Substitutions in an antibody Fv against dTDP-4-dehydrorhamnose 3,5-epimerase

The target was a bacterial dTDP-4-dehydrorhamnose 3,5-epimerase: MSKLVPKIISGGNYTDKRGQLEFYNEFNMSPIKRVYFTTHFDTNVTRAWQGHSIESRWFNCVKGSFIVKLVEIDDWENPSDNLKVYEYELSANKQEILYIPNGFANGFKALENNAKLMIMSNYGFNEIENDQIRFDQNNWAKWDKN

The starting Fv, with VH and VL each numbered sequentially, was: VH: QVQLQESGPGLVKPSETLSLTCTVSGFKIENHRWHWVRQAPGKGLEWLGVINPDGRTKYNTPFTSRLTISVDTSKNQFSLKLSSVTAADTAVYYCARLHVMYFSHWGQGTLVTVSS VL: EIVLTQSPDFQSVTPKEKVTITCRASQSVDSVLHWYQQKPDQSPKLLIKHASTPASGIPSRFSGSGSGTDFTLTINSLEAEDAATYYCQQSLSSKVTFGQGTKLEIK

Nothing here was measured in the laboratory; all structures and effects on binding are computed predictions.

Round 1 made VH R33N, which was predicted to strengthen binding greatly. In CDR-H1, the arginine had hydrogen-bonded to the backbone of target E129 and Q132 while resting against N130. Asparagine bonded to the backbone of N130 and Q132 instead. VH N31 also gained a main-chain hydrogen bond with target R134, and VH K28 a salt bridge with target D136. The shorter side chain probably let the loop settle closer. This design became the parent.

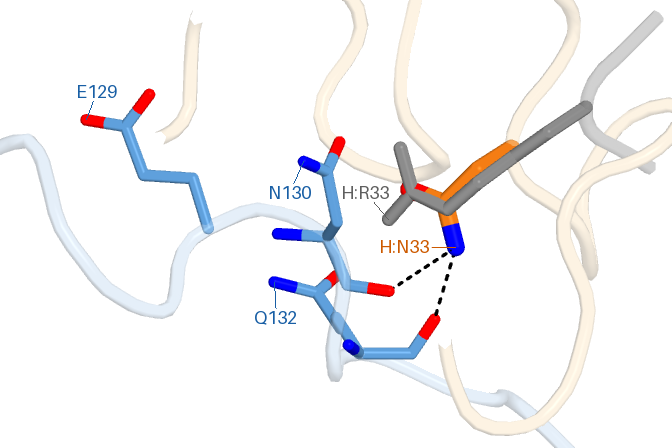
VH R33N, with the old side chain in gray, the new one in orange, and target E129, N130 and Q132 in blue. The close-ups each come from a single predicted structure, whose polar contacts are dashed; a bond that most other predictions lack is treated as absent in the text.

Round 2, VH N31H + VL L92F, ranked higher, and both substitutions were carried forward. The histidine kept the main-chain pairing with target R134, added a side-chain hydrogen bond to that residue's backbone, and extended its packing to target F135 and D136. In CDR-L3, the leucine had lain against target Y123; phenylalanine also reached E127 and I128 and paired with the I128 backbone. Both seemed to fit the surface more fully, but their contributions could not be separated.

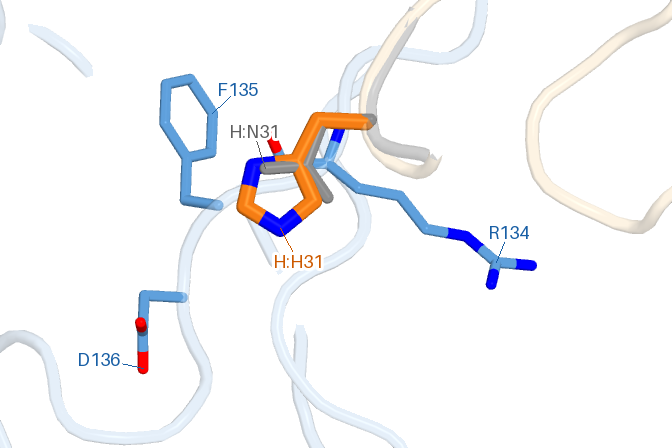
VH N31H beside target R134, F135 and D136.

In round 3, VH L98I was computed to be favorable and joined the parent. Either side chain at this CDR-H3 position packed against target N130, so the direct contact did not explain the gain. Around it, VH H35 and VH N52 acquired hydrogen bonds to N130, and VH H99 bonded to the backbone of target W76, although VL S94 lost a bond to target N126. The beta-branched isoleucine may have helped arrange its neighbors around N130.

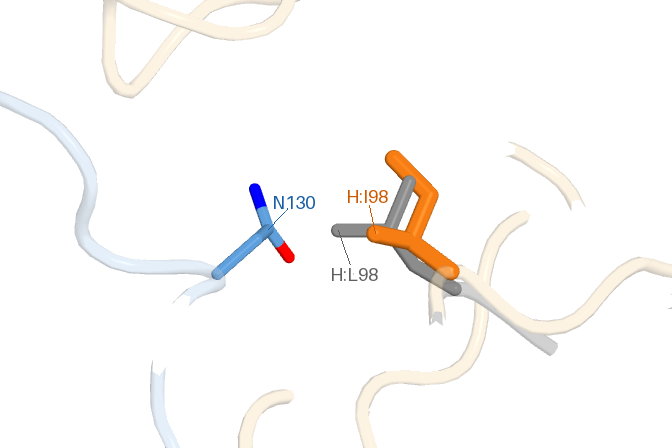
VH L98I beside target N130.

Round 4 tried VH I98R, predicted to be strongly deleterious, and the parent stood. Where isoleucine had sat against target N130, the arginine variant could not be placed reliably. A long, charged side chain may not fit there, but there were no dependable contacts to confirm it.

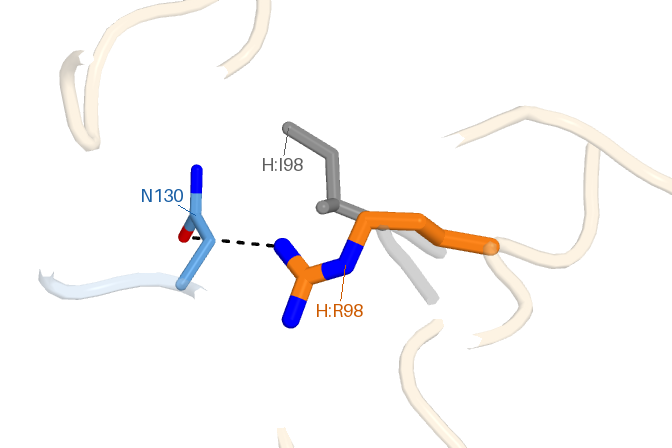
VH I98R with target N130.

With VH D54E in round 5, the design ranked far lower and was set aside. The CDR-H2 aspartate had hydrogen-bonded to target Q132, whereas glutamate formed a salt bridge with target R134. Meanwhile VH H31 lost its hydrogen bonds and packing with R134. The longer acid apparently engaged the arginine at the expense of a more valuable arrangement.

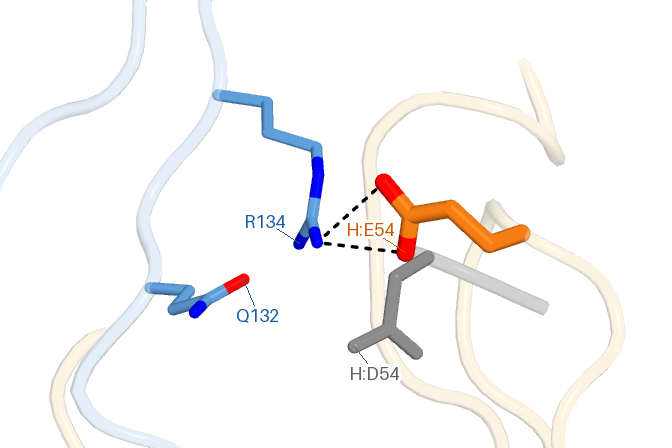
VH D54E near target Q132 and R134.

Round 6 introduced VH H31Y, which was predicted to weaken binding greatly and was not kept. Tyrosine still contacted target R134 and D136, and hydrogen-bonded to the latter, but lacked histidine's bonds to the R134 backbone. The VH K28 salt bridge and the hold of VH N33 on target N130 disappeared too, suggesting that the larger ring displaced the loop.

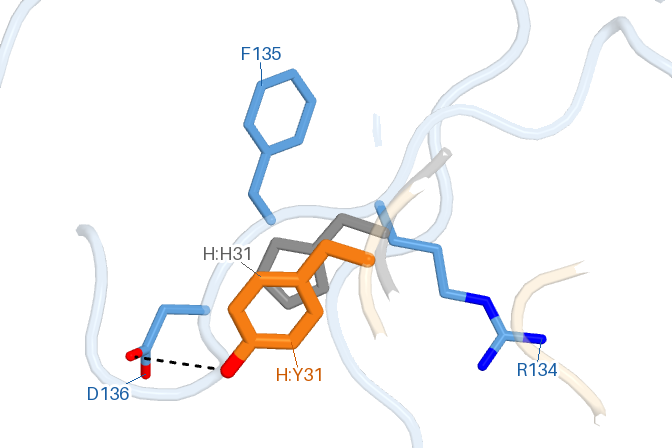
VH H31Y with target R134, F135 and D136.

VH N52D, in round 7, left the Fv less likely to bind, by the model, and was dropped. The CDR-H2 asparagine had bonded to target N130; aspartate turned to target Q132, while VH D54 switched from Q132 to a salt bridge with target R134. Aspartate lacks the amide's hydrogen-bond donor, which may explain the rearrangement.

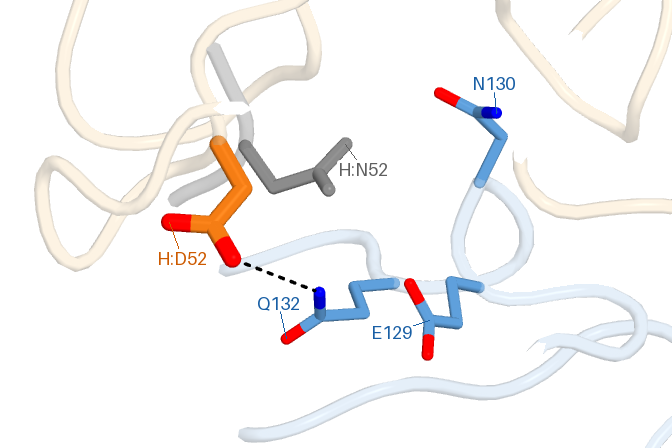
VH N52D near target E129, N130 and Q132.

Round 8 combined VH E30Y + VH P53N and was computed to be highly unfavorable, so neither was retained. VH position 30 only grazed target R134 with either side chain. The proline had packed against target Q132 and R134; asparagine stayed against R134 and bonded to the Q132 backbone, but VH H31 and VH N33 lost bonds to the target backbone. Proline's rigidity may have mattered, though this pair did not isolate it.

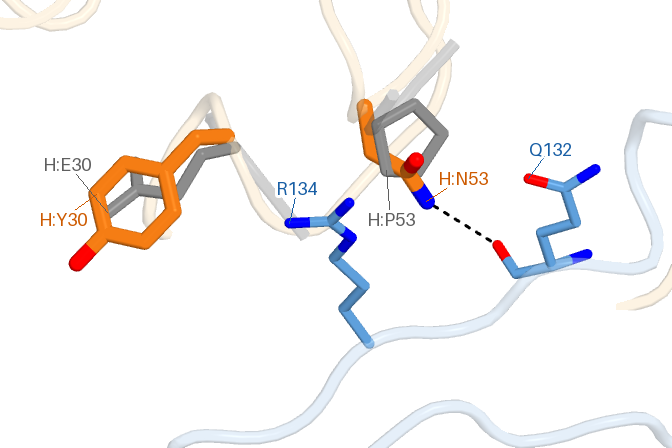
VH E30Y + VH P53N with target Q132 and R134.

In round 9, VL S93Y was predicted to be about neutral, and the parent was unchanged. Serine and tyrosine alike made only glancing contact with target N126. Next door, VL S94 traded packing against target E129 for hydrogen bonds to E129 and the N126 backbone. The extra bulk was probably tolerated because it lay at the edge of the interface.

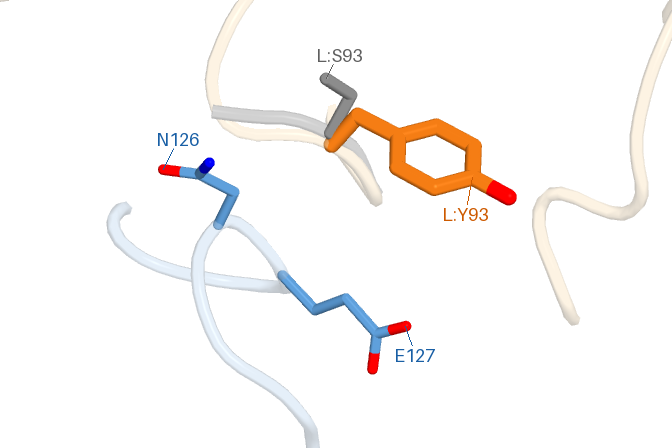
VL S93Y near target N126 and E127.

Round 10, VH N33D, ranked far below the parent and was discarded. Asparagine's bonds to the backbone of target N130 and Q132 gave way to a salt bridge with target R134, and VH H31 lost its bonds to that arginine's backbone. The two side chains are nearly the same size, so the new charge or the missing donor was the likely cause.

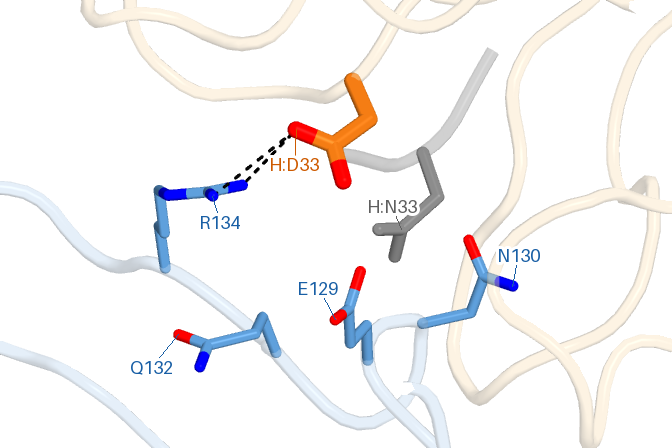
VH N33D with target E129, N130, Q132 and R134.

A large predicted weakening of binding followed VH P53Q in round 11, and proline stayed. Glutamine touched and hydrogen-bonded to target R134 but gave up proline's packing against target Q132. VH H31 lost its bonds to the R134 backbone, and VH K28 its salt bridge. The compact ring seemed to suit this spot better than a flexible polar chain.

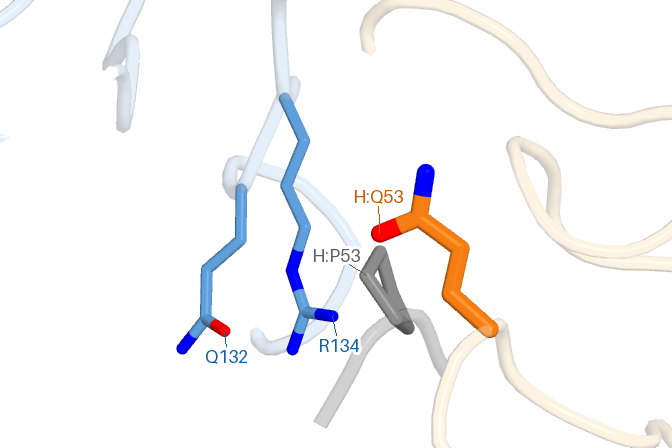
VH P53Q beside target Q132 and R134.

Round 12 paired VH D54E + VL S94P, predicted to be strongly deleterious and not carried forward. Glutamate again exchanged the bond to target Q132 for a salt bridge with R134, with VH H31 losing its backbone bonds. Proline preserved serine's packing against target N126 and E129 but, lacking a backbone NH, lost the main-chain bond with N126. Since VH D54E alone had ranked far lower, the proline's own effect was unclear.

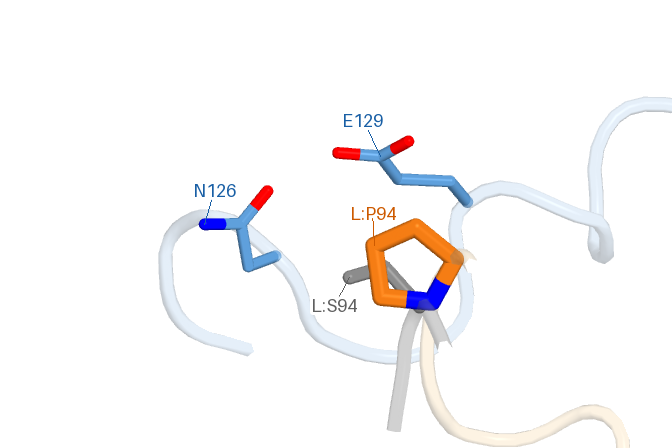
VL S94P beside target N126 and E129.

In round 13, VH H32F made binding much less likely, by the model, and was rejected. Histidine had only brushed target I133, and phenylalanine made no consistent contact. Yet neighboring VH N33 lost its bonds to the backbone of target N130 and Q132. VH H32 may therefore have supported the shape of CDR-H1 while contributing little directly.

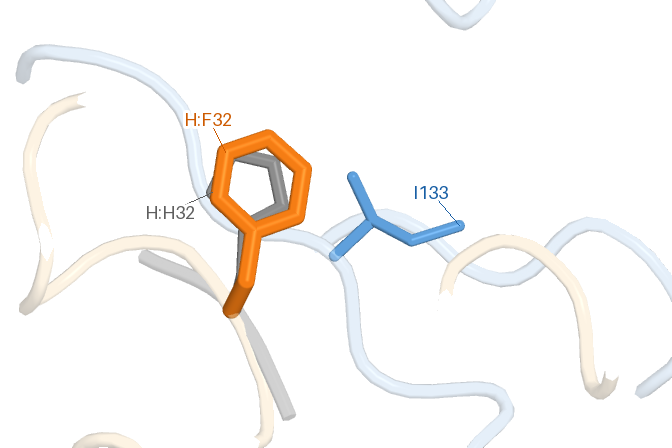
VH H32F near target I133.

Round 14 tested VH H31Q, which ranked much lower, leaving the parent in place. Histidine's close fit to target R134, F135 and D136 dwindled to marginal contact, and VH N33 and VH N52 lost hydrogen bonds to target N130. Glutamine can donate and accept hydrogen bonds, but apparently could not reproduce the ring's geometry.

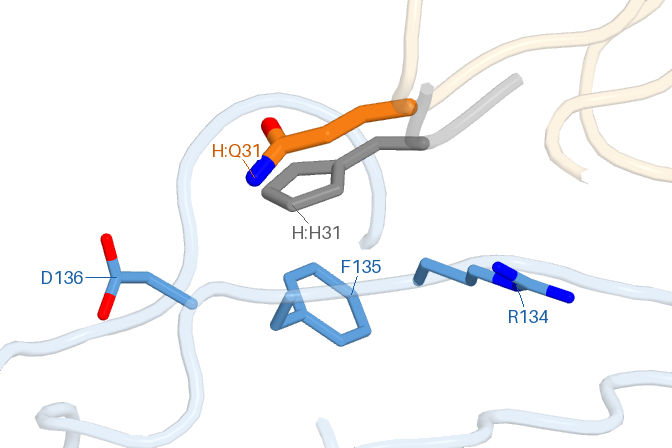
VH H31Q with target R134, F135 and D136.

VH M101H was computed to be very unfavorable in round 15 and was not adopted. Like the CDR-H3 methionine, histidine contacted target I54, I128, N130 and D131, and it even added a hydrogen bond to D131. Elsewhere, however, VH H31 lost its side-chain bond to the target R134 backbone, and VH N52 its bond to N130. A rigid ring in place of a pliable hydrophobic chain may have shifted the Fv.

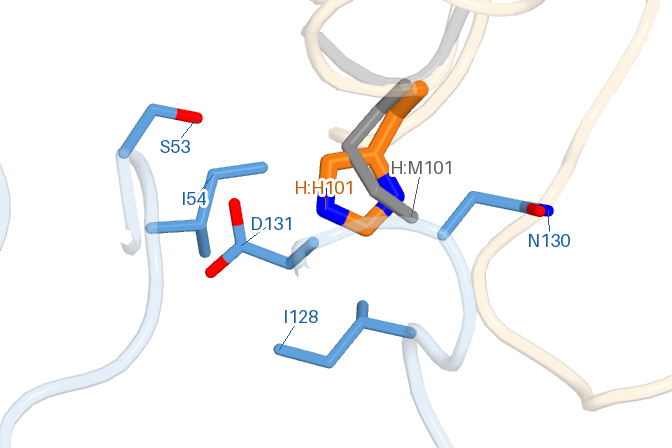
VH M101H among target S53, I54, I128, N130 and D131.

Round 16 made VH H31I, predicted to weaken binding sharply, so histidine remained. Isoleucine merely skimmed target R134, F135 and D136, and VH N33 came away from the backbone of target N130 and Q132. A branched side chain with no hydrogen-bonding group seemed ill suited to this exposed stretch of backbone.

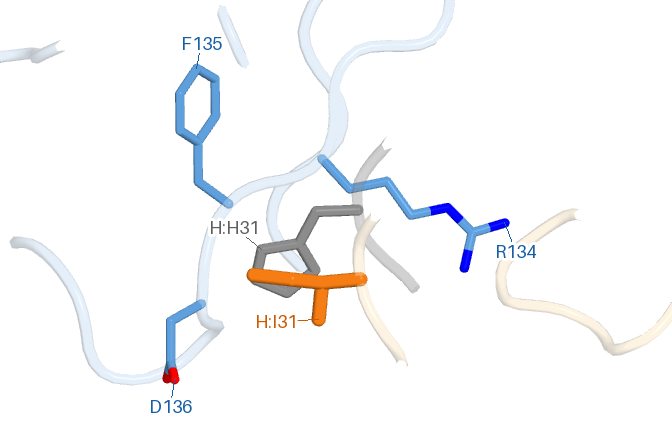
VH H31I with target R134, F135 and D136.

In round 17, VH N33T + VH P53E ranked far lower and was set aside. Threonine held none of asparagine's contacts with target N130 and Q132. Glutamate lost proline's packing against Q132 and formed a salt bridge with target R134, while VH H31 lost its backbone bonds there. Either substitution could have been responsible, and new hydrogen bonds to target E77, Y123 and N130 did not compensate.

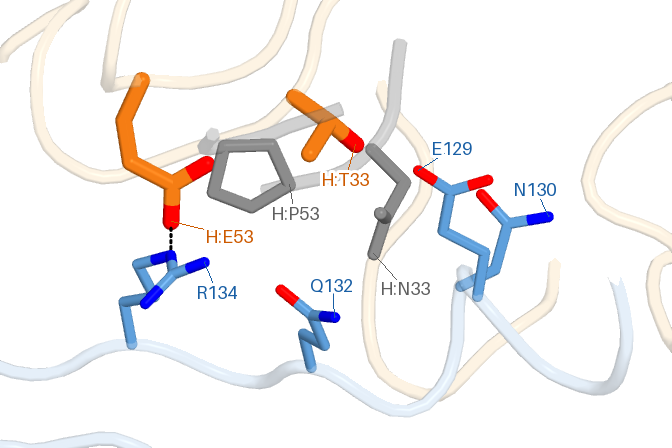
VH N33T + VH P53E with target E129, N130, Q132 and R134.

The best design was the parent from round 3, VH R33N + VH N31H + VH L98I + VL L92F, which ranked far higher than the start and had a confidently predicted interface: VH: QVQLQESGPGLVKPSETLSLTCTVSGFKIEHHNWHWVRQAPGKGLEWLGVINPDGRTKYNTPFTSRLTISVDTSKNQFSLKLSSVTAADTAVYYCARIHVMYFSHWGQGTLVTVSS VL: EIVLTQSPDFQSVTPKEKVTITCRASQSVDSVLHWYQQKPDQSPKLLIKHASTPASGIPSRFSGSGSGTDFTLTINSLEAEDAATYYCQQSFSSKVTFGQGTKLEIK

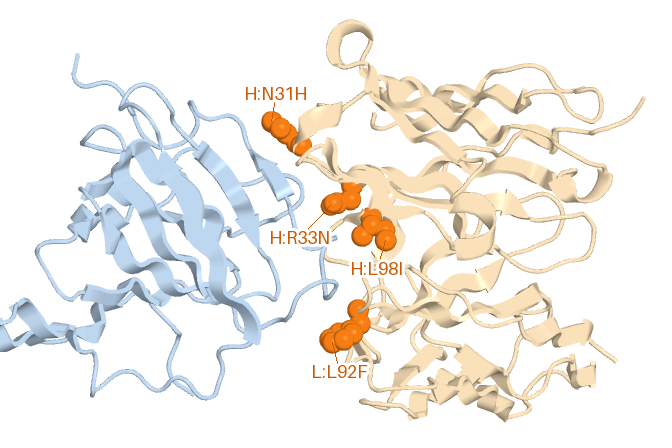
The final complex, with the target in pale blue, the Fv in pale orange, and side chains that differ from the start as orange spheres.

The predictions favored a binder that hydrogen-bonded to the target's backbone between N126 and R134 and surrounded target N130. That meant a short neutral amide at VH 33, histidine at VH 31 against the R134 strand, and isoleucine at VH 98, with VH H35 and VH N52 bonding to N130. Histidine at VH 32, compact proline at VH 53, short aspartate at VH 54 and flexible methionine at VH 101 were preferred to the alternatives tried. Aromatic VL F92 covered target Y123 and E127, though it was never tested alone, while VL 93 tolerated a larger residue. Salt bridges from VH K28 to target D136 and VH R97 to target E77, and the packing of VH H99 and VH V100 against target W76, also featured in the model but were not varied.

The predictions disfavored arginine at VH 33 or VH 98, new acids that drew a salt bridge to target R134, and changes that unseated CDR-H1. New side-chain contacts repeatedly failed to make up for lost hydrogen bonds to the target's backbone.